Biochemist: The target is a Streptomyces nuclear transport factor 2 family protein.

Target sequence: MSIAEINTKVALSLLDAFTEGNVDRIVSLLADDATWWAAGSIPGVSGSRTKAEVATAVAGMADLSVTGTLPTTIHRTIAQGDLVAIEASTDARFTNGRAYQNQYMFLIRVRDGEIVEVKEYMDTELARATFLG

Starting minibinder: DDDDDDDDFNPYEVFFIRLKFKFLLEKLELEGKITEKEFERLMDAFLGLSNKNRLKMLEEMLKAVQ

Here is the predicted structure of the unmutated complex.
């Protein structure tokens, strides 16, 4: 198995953990010094997070989901070196009775089997309207 | 003292307490249990509270709707 294939499996495990609602697994996949950045200028949503802040955010998002999960569908992956790009979408139902259906691009860096960097890109207006609107 | 209790909340906890309360009110409005005007009054009252009292208000409201 190539390094790119190994890194792709690690990155996909992160998204599988979101679909399962497994907060402990999400956190365990991150290196201690990992950063997670979300695109946009949305207060409370956009910007860079530490591993500890990711744990809080994922638990908070799970509480807002009717199922306790954030179902994620993988459309394609591209990997080169330590980078994995994943095209994905989500379809969650929130406790306010709304559906949240967004499109994502994740850029993920893997080092020694651990995720050290995540950049997530999405429809930021949809995200803003869902959480703050 | 409200100031000391507010220092016990990290920014992400504050954000999700607010969001949980907002989503609860949106559901109640969708179900016709509160009006838009009642939604606005409740949100304004909530946002005027310390973080400790916001959490208390959220917890009381969640119990009331169970």
């Amino acid at each position: 198995m190539s390094i790119a294939e190994i890194n792709t499996k690690v990155a996909l495990s992160l998204l599988d953990a979101f679909t399962e609602g497994n907060v402990d697994r999400i956190v365990s996949l991150l290196a201690d010094d990992a950063t997670w950045w979300a695109a946009g200028s949305i207060p409370g949503v956009s910007g860079s997070r530490t591993k500890a802040e990711v744990a809080t955010a994922v638990a908070g998002m799970a509480d807002l989901s009717v199922t306790g999960t954030l179902p994620t569908t993988i459309h394609r992956t591209i990997a080169q070196g330590d980078l994995v790009a994943i095209e994905a979408s989500t379809d969650a139902r929130f406790t306010n009775g709304r559906a949240y259906q967004n499109q994502y691009m994740f850029l993920i860096r893997v080092r020694d089997g651990e995720i050290v960097e995540v950049k997530e890109y999405m429809d930021t207006e949809l995200a803003r309207a869902t959480f703050l609107g | 003292d409200d100031d000391d209790d507010d220092d016990d909340f990290n920014p992400y906890e504050v954000f999700f307490i607010r969001l949980k309360f907002k989503f609860l009110l949106e559901k109640l409005e969708l179900e016709g249990k509160i009006t838009e005007k009642e939604f606005e009054r409740l949100m304004d009252a909530f946002l005027g509270l310390s973080n400790k009292n916001r959490l208390k208000m959220l917890e009381e409201m969640l119990k009331a709707v169970q």

Structural biologist: Every structure and binding outcome here is computed rather than measured.

Biochemist: What do you anticipate from valine in place of the binder's Leu19, arginine in place of Lys27 and glutamate in place of Ala45?

Structural biologist: A large predicted improvement, making this the incumbent. Position 19 still touches target Leu64 and Phe131, position 27 still meets target Asn96, and position 45 has no steady contact. Binder Phe15 gains target Phe131, binder Phe23 gains target Thr130, and binder Lys22 moves its hydrogen bond from the target's Gly133 backbone to Thr130's, away from positively charged Arg98. Smaller valine may let the helix settle better, but this variant isolates no mutation.

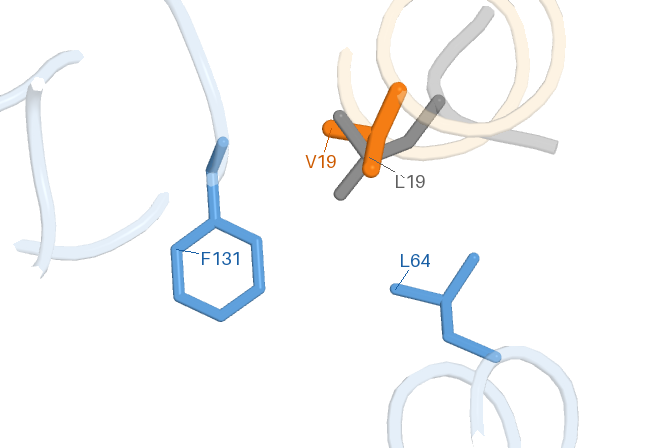
Valine in place of Leu19, with the old side chain gray, the new orange, and target Leu64 and Phe131 blue. Throughout, dashed lines are the polar contacts of just the one model drawn; the text counts only contacts that most of the models share.

Biochemist: I'm considering ordering phenylalanine in place of Arg18. Better or worse than the incumbent?

Structural biologist: Neither; predicted binding is about the same, so arginine stays. Both rest against target Leu132, suggesting that arginine's hydrocarbon stem serves as well as a ring.

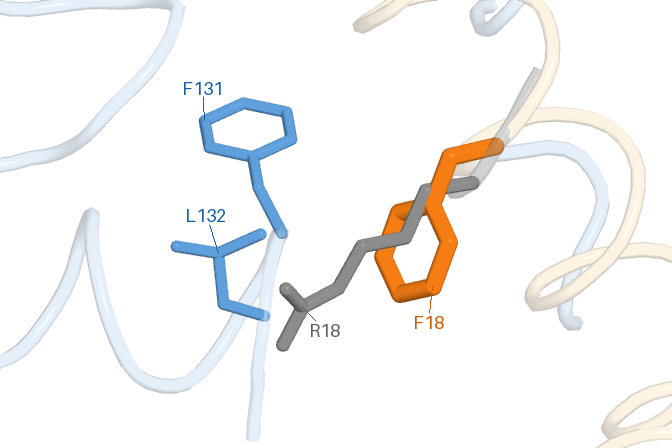
Phenylalanine in place of Arg18, beside target Phe131 and Leu132.

Biochemist: Any benefit from leucine back in place of Val19?

Structural biologist: None; it's a predicted liability. Leucine touches the same target Leu64 and Phe131, but binder Phe15 and Phe23 lose their added contacts, and binder Lys22 returns toward target Arg98. That supports valine's compactness helping its neighbours fit.

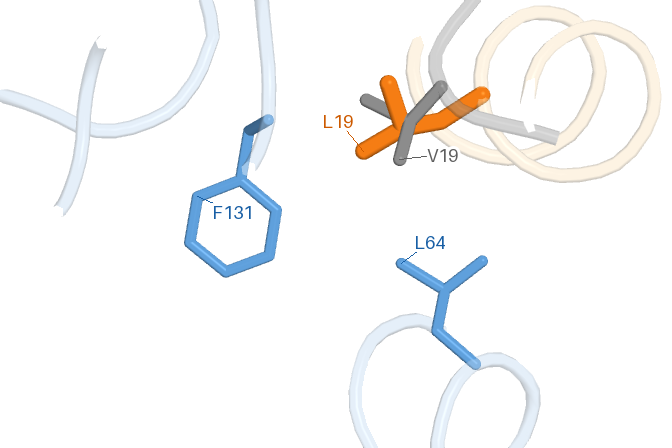
Leucine in place of Val19, beside target Leu64 and Phe131.

Biochemist: I'm tempted to drop the variant with serine in place of Phe23 and threonine in place of both Arg27 and Leu30. Would I miss a better binder?

Structural biologist: No; predicted binding falls sharply, and the binder can't be placed reliably. In the incumbent, Phe23 nestles among target Leu64, Phe94, Asn96, Thr130 and Phe131, while Arg27 and Leu30 meet target Asn96 and Gly97. Serine probably leaves that largely hydrophobic pocket unfilled, though the threonines may contribute.

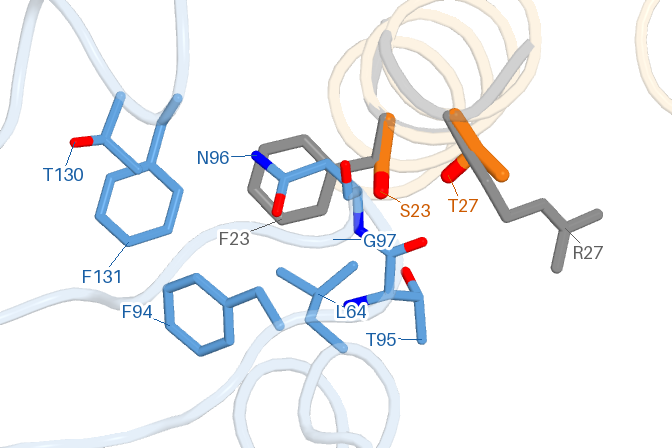
Serine in place of Phe23 and threonine in place of Arg27, overlaid on the earlier pose near target Leu64, Phe94, Asn96 and Phe131.

Biochemist: What would you expect from proline in place of Lys22, aspartate in place of Glu26 and histidine in place of Arg27?

Structural biologist: A steep predicted decline, with no dependable structure. The incumbent's Lys22 hydrogen-bonds to the target's Thr130 backbone, and its Glu26 to target Asn96, which binder Arg27 also touches. Proline could disrupt the helix and aspartate could fall short, but their effects aren't separable.

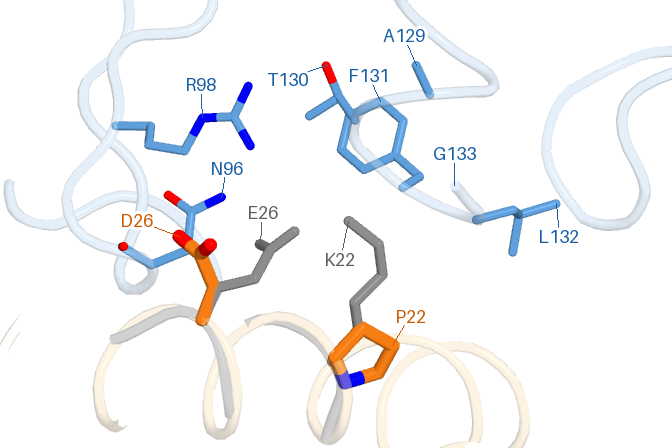
Proline in place of Lys22 and aspartate in place of Glu26, overlaid on the earlier pose near target Asn96 and Thr130.

Biochemist: Should I order asparagine in place of Tyr12, tyrosine in place of Phe15 and threonine in place of Leu30?

Structural biologist: No; modelled binding is worse. Asn12 replaces tyrosine's packing with hydrogen bonds to target Arg49, Thr56 and the Glu53 backbone. Tyr15 loses target Pro43 and Phe131, and Thr30 leaves target Gly97, only grazing Arg98. The new bonds apparently don't repay the lost packing.

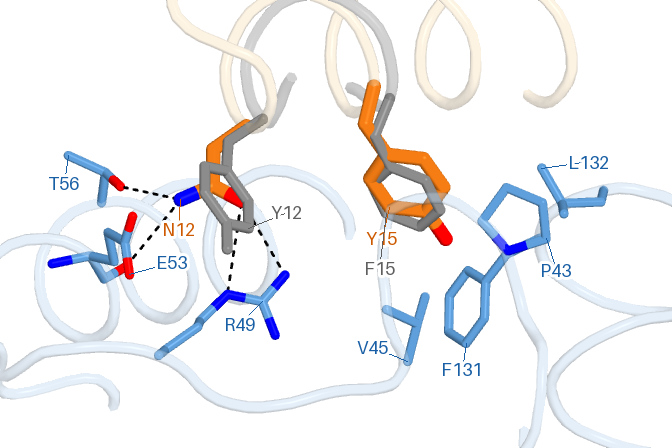
Tyrosine in place of Phe15 and asparagine in place of Tyr12, near target Pro43, Arg49, Thr56 and Phe131.

Biochemist: Any gain from methionine in place of Phe16?

Structural biologist: Yes, a predicted benefit, and this becomes the incumbent. Methionine keeps target Gly60 and Leu64 but gives up Ala57 and Met61. Binder Tyr12 shifts from target Arg49 and Glu53 onto Ala57, hydrogen-bonding to its backbone, and binder Phe15 trades target Gly44 for Ile42. A slimmer, flexible side chain may make room for tyrosine against the target helix.

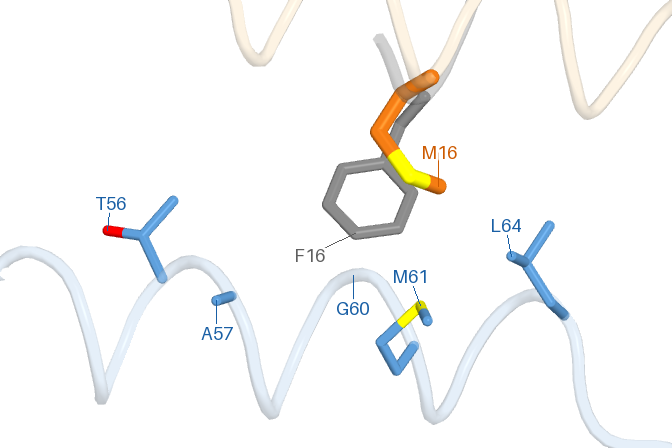
Methionine in place of Phe16, beside target Ala57, Gly60, Met61 and Leu64.

Biochemist: Would I miss anything by dropping phenylalanine in place of Met16, glutamate in place of Phe23 and tyrosine in place of Arg27?

Structural biologist: No; expected binding is far worse, with no trustworthy placement. This undoes the methionine beside target Gly60, alters a contact with target Asn96, and offers the hydrophobic pocket a charge. Burying glutamate is probably costly, although it isn't tested alone.

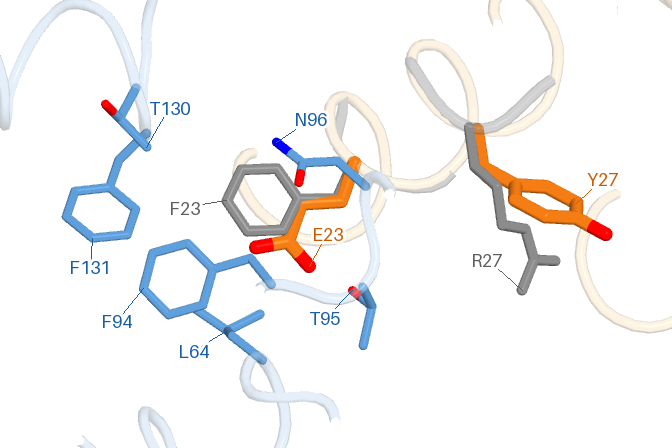
Glutamate in place of Phe23 and tyrosine in place of Arg27, overlaid on the earlier pose near target Phe94, Asn96 and Phe131.

Biochemist: What do you anticipate from glutamine in place of Tyr12?

Structural biologist: Essentially no predicted change, so tyrosine stays. Glutamine exchanges contacts with target Gly44, Thr56 and Ala57 for a hydrogen bond to Arg49, while binder Phe15 picks up target Gly44. The two arrangements seem comparable.

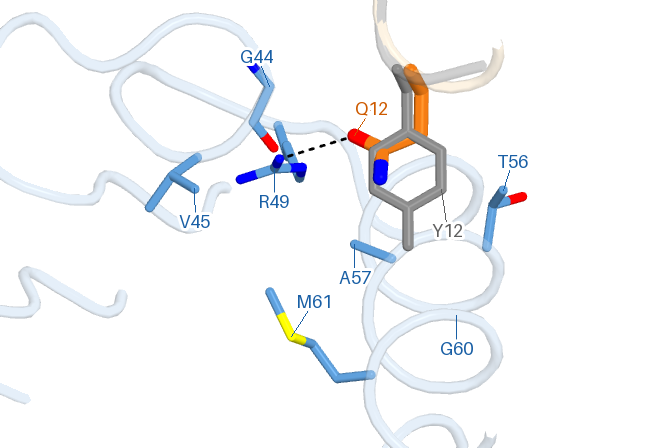
Glutamine in place of Tyr12, near target Gly44, Arg49, Thr56 and Ala57.

Biochemist: If I order proline in place of Asn51, is binding better or worse?

Structural biologist: About the same in the prediction, and the incumbent stands. Neither residue, in the binder's fourth helix, makes steady contact with the target, which probably explains the tolerance.

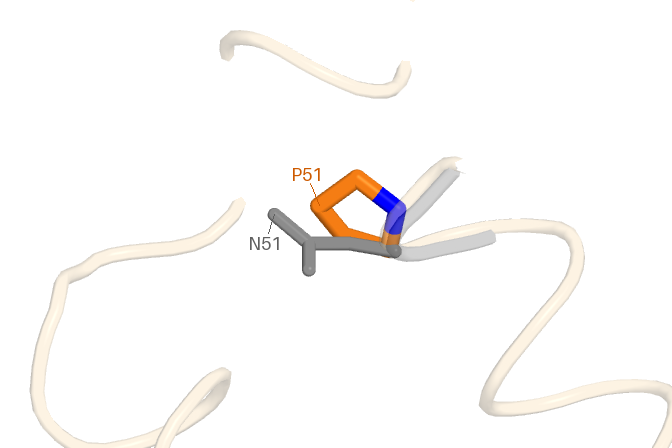
Proline in place of Asn51, with no target residue close enough to draw.

Biochemist: Any benefit from threonine in place of Glu13, leucine in place of Val19 and serine in place of Thr35?

Structural biologist: None; it's a large predicted liability. Thr13 newly brushes target Thr56, loop position 35 still lacks steady contact, and Leu19 keeps target Leu64 and Phe131. Binder Tyr12 loses target Thr56 and its bond to Ala57. Leucine is suspect, having hurt alone before, but the contacts don't fully explain so large a drop.

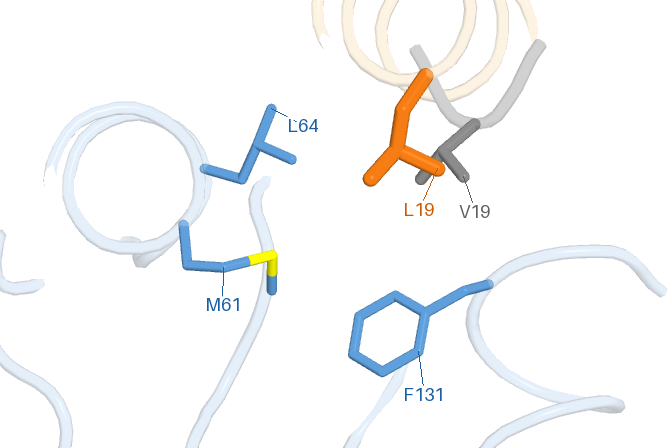
Leucine in place of Val19, beside target Met61, Leu64 and Phe131.

Biochemist: Would skipping alanine in place of Phe23 cost me a better binder?

Structural biologist: No; computed binding drops steeply, with no convincing docked arrangement. This isolates position 23: a methyl group presumably cannot fill the ring's space between target Leu64, Phe94 and Phe131.

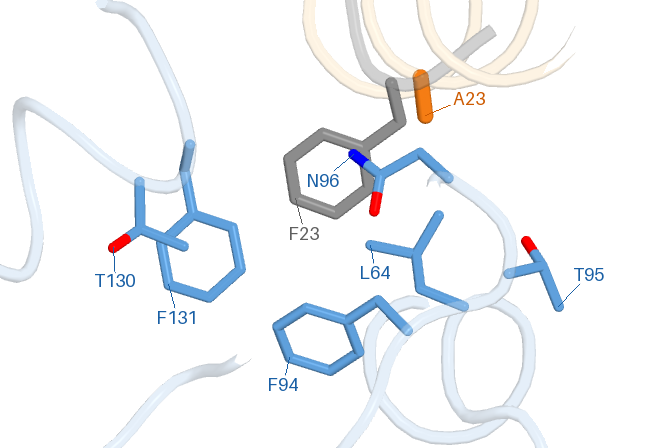
Alanine in place of Phe23, near target Leu64, Phe94 and Phe131.

Biochemist: What's your expectation for tyrosine in place of both Phe15 and Leu30, with glutamine in place of Phe23?

Structural biologist: A large predicted decline, with the complex left uncertain. The incumbent's Phe15 lies against target Ile42, Val45, Phe131 and Leu132, whereas its Leu30 hardly reaches the target. Adding polarity at both phenylalanine sites probably suits their greasy surroundings poorly.

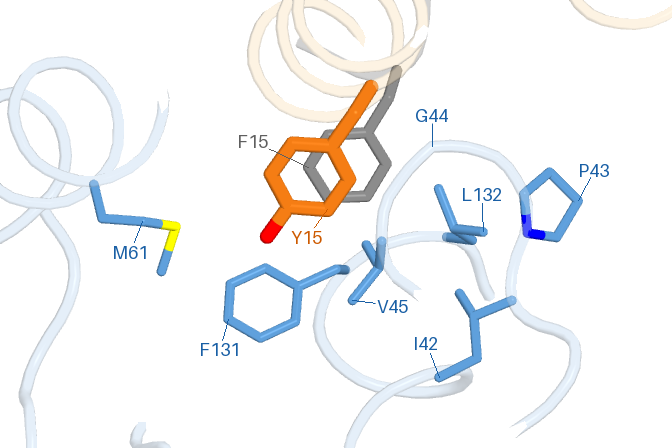
Tyrosine in place of Phe15, near target Ile42, Val45, Phe131 and Leu132.

Biochemist: Is tyrosine in place of Phe23 worth ordering?

Structural biologist: No; predicted binding is far worse. The ring keeps target Phe94, Asn96 and Phe131, reaches Arg98 and hydrogen-bonds to the Thr130 backbone, but loses Leu64. Binder Lys22 loses its own bond to that backbone. Accommodating the hydroxyl seems to displace the ring, so being aromatic isn't enough.

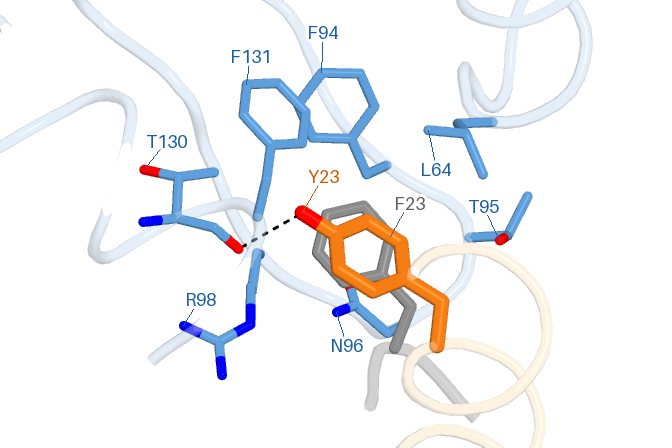
Tyrosine in place of Phe23, near target Leu64, Phe94, Arg98 and Thr130.

Biochemist: Any gain from alanine in place of both Val19 and Lys22, with serine in place of Leu30?

Structural biologist: None; it's a major predicted liability, without a credible pose. The incumbent's Val19 covers target Leu64 and Phe131, and its Lys22 runs along target Phe131, Leu132 and Gly133. Shortening both probably sacrifices packing along with lysine's hydrogen bond.

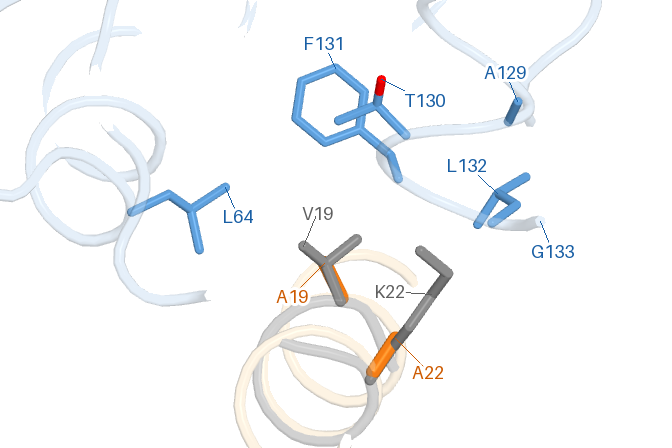
Alanine in place of Lys22 and Val19, overlaid on the earlier pose near target Leu64, Thr130 and Phe131.

Biochemist: I might drop leucine in place of both Val19 and Lys22, with arginine in place of Leu30. Would I miss an improvement?

Structural biologist: No; expected binding is much worse, and the placement is unreliable. Leu19 restores unfavorable bulk, Leu22's side chain cannot hydrogen-bond to target Thr130, and Arg30 might repel target Arg98. Any of these could contribute.

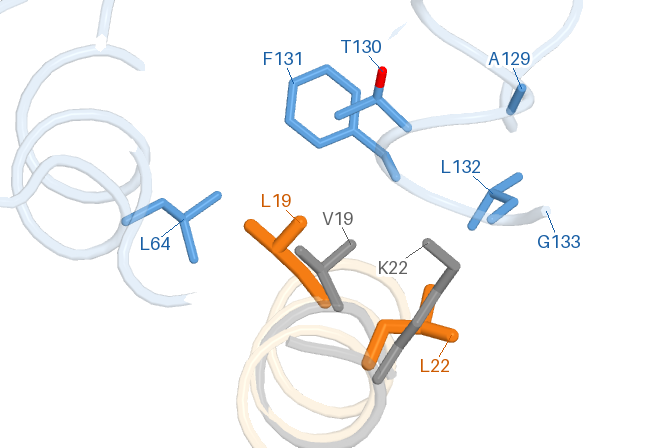
Leucine in place of Lys22 and Val19, overlaid on the earlier pose near target Leu64, Thr130 and Phe131.

Biochemist: Which design comes out best?

Structural biologist: The one carrying Met16, Val19, Arg27 and Glu45. Its interface is confidently modelled, and its predicted binding is far better than the starting design's.

Final sequence: DDDDDDDDFNPYEVFMIRVKFKFLLERLELEGKITEKEFERLMDEFLGLSNKNRLKMLEEMLKAVQ

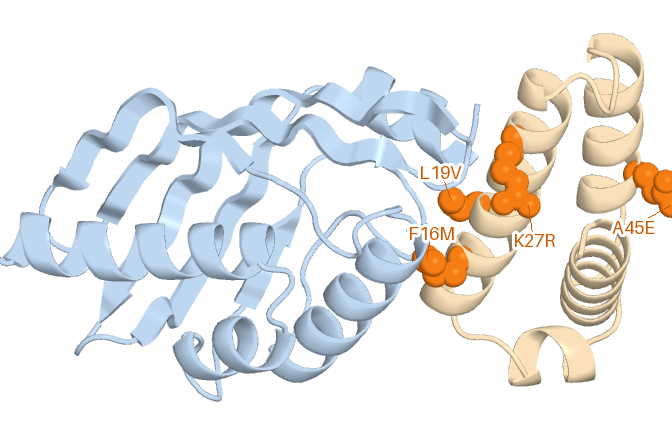
The final complex, with the target pale blue, the binder pale orange and side chains that differ from the start as orange spheres.

Biochemist: What does this target want from a binder?

Structural biologist: The predictions favor one helix presenting closely fitted hydrophobic side chains: Phe23 between target Leu64, Phe94 and Phe131, compact Val19 beside it, flexible Met16 over target Gly60 and Leu64, and Phe15 against target Ile42 and Val45. Around them, binder Lys22 bonds to the target's Thr130 backbone, and binder Glu26 and Arg27 meet target Asn96, though neither these three nor Phe15 is tested alone. Binder position 12 accepts tyrosine or glutamine, and 18 accepts arginine or phenylalanine.

They disfavor leucine at 19, phenylalanine at 16 and, most clearly, a small or more polar residue at 23, even tyrosine.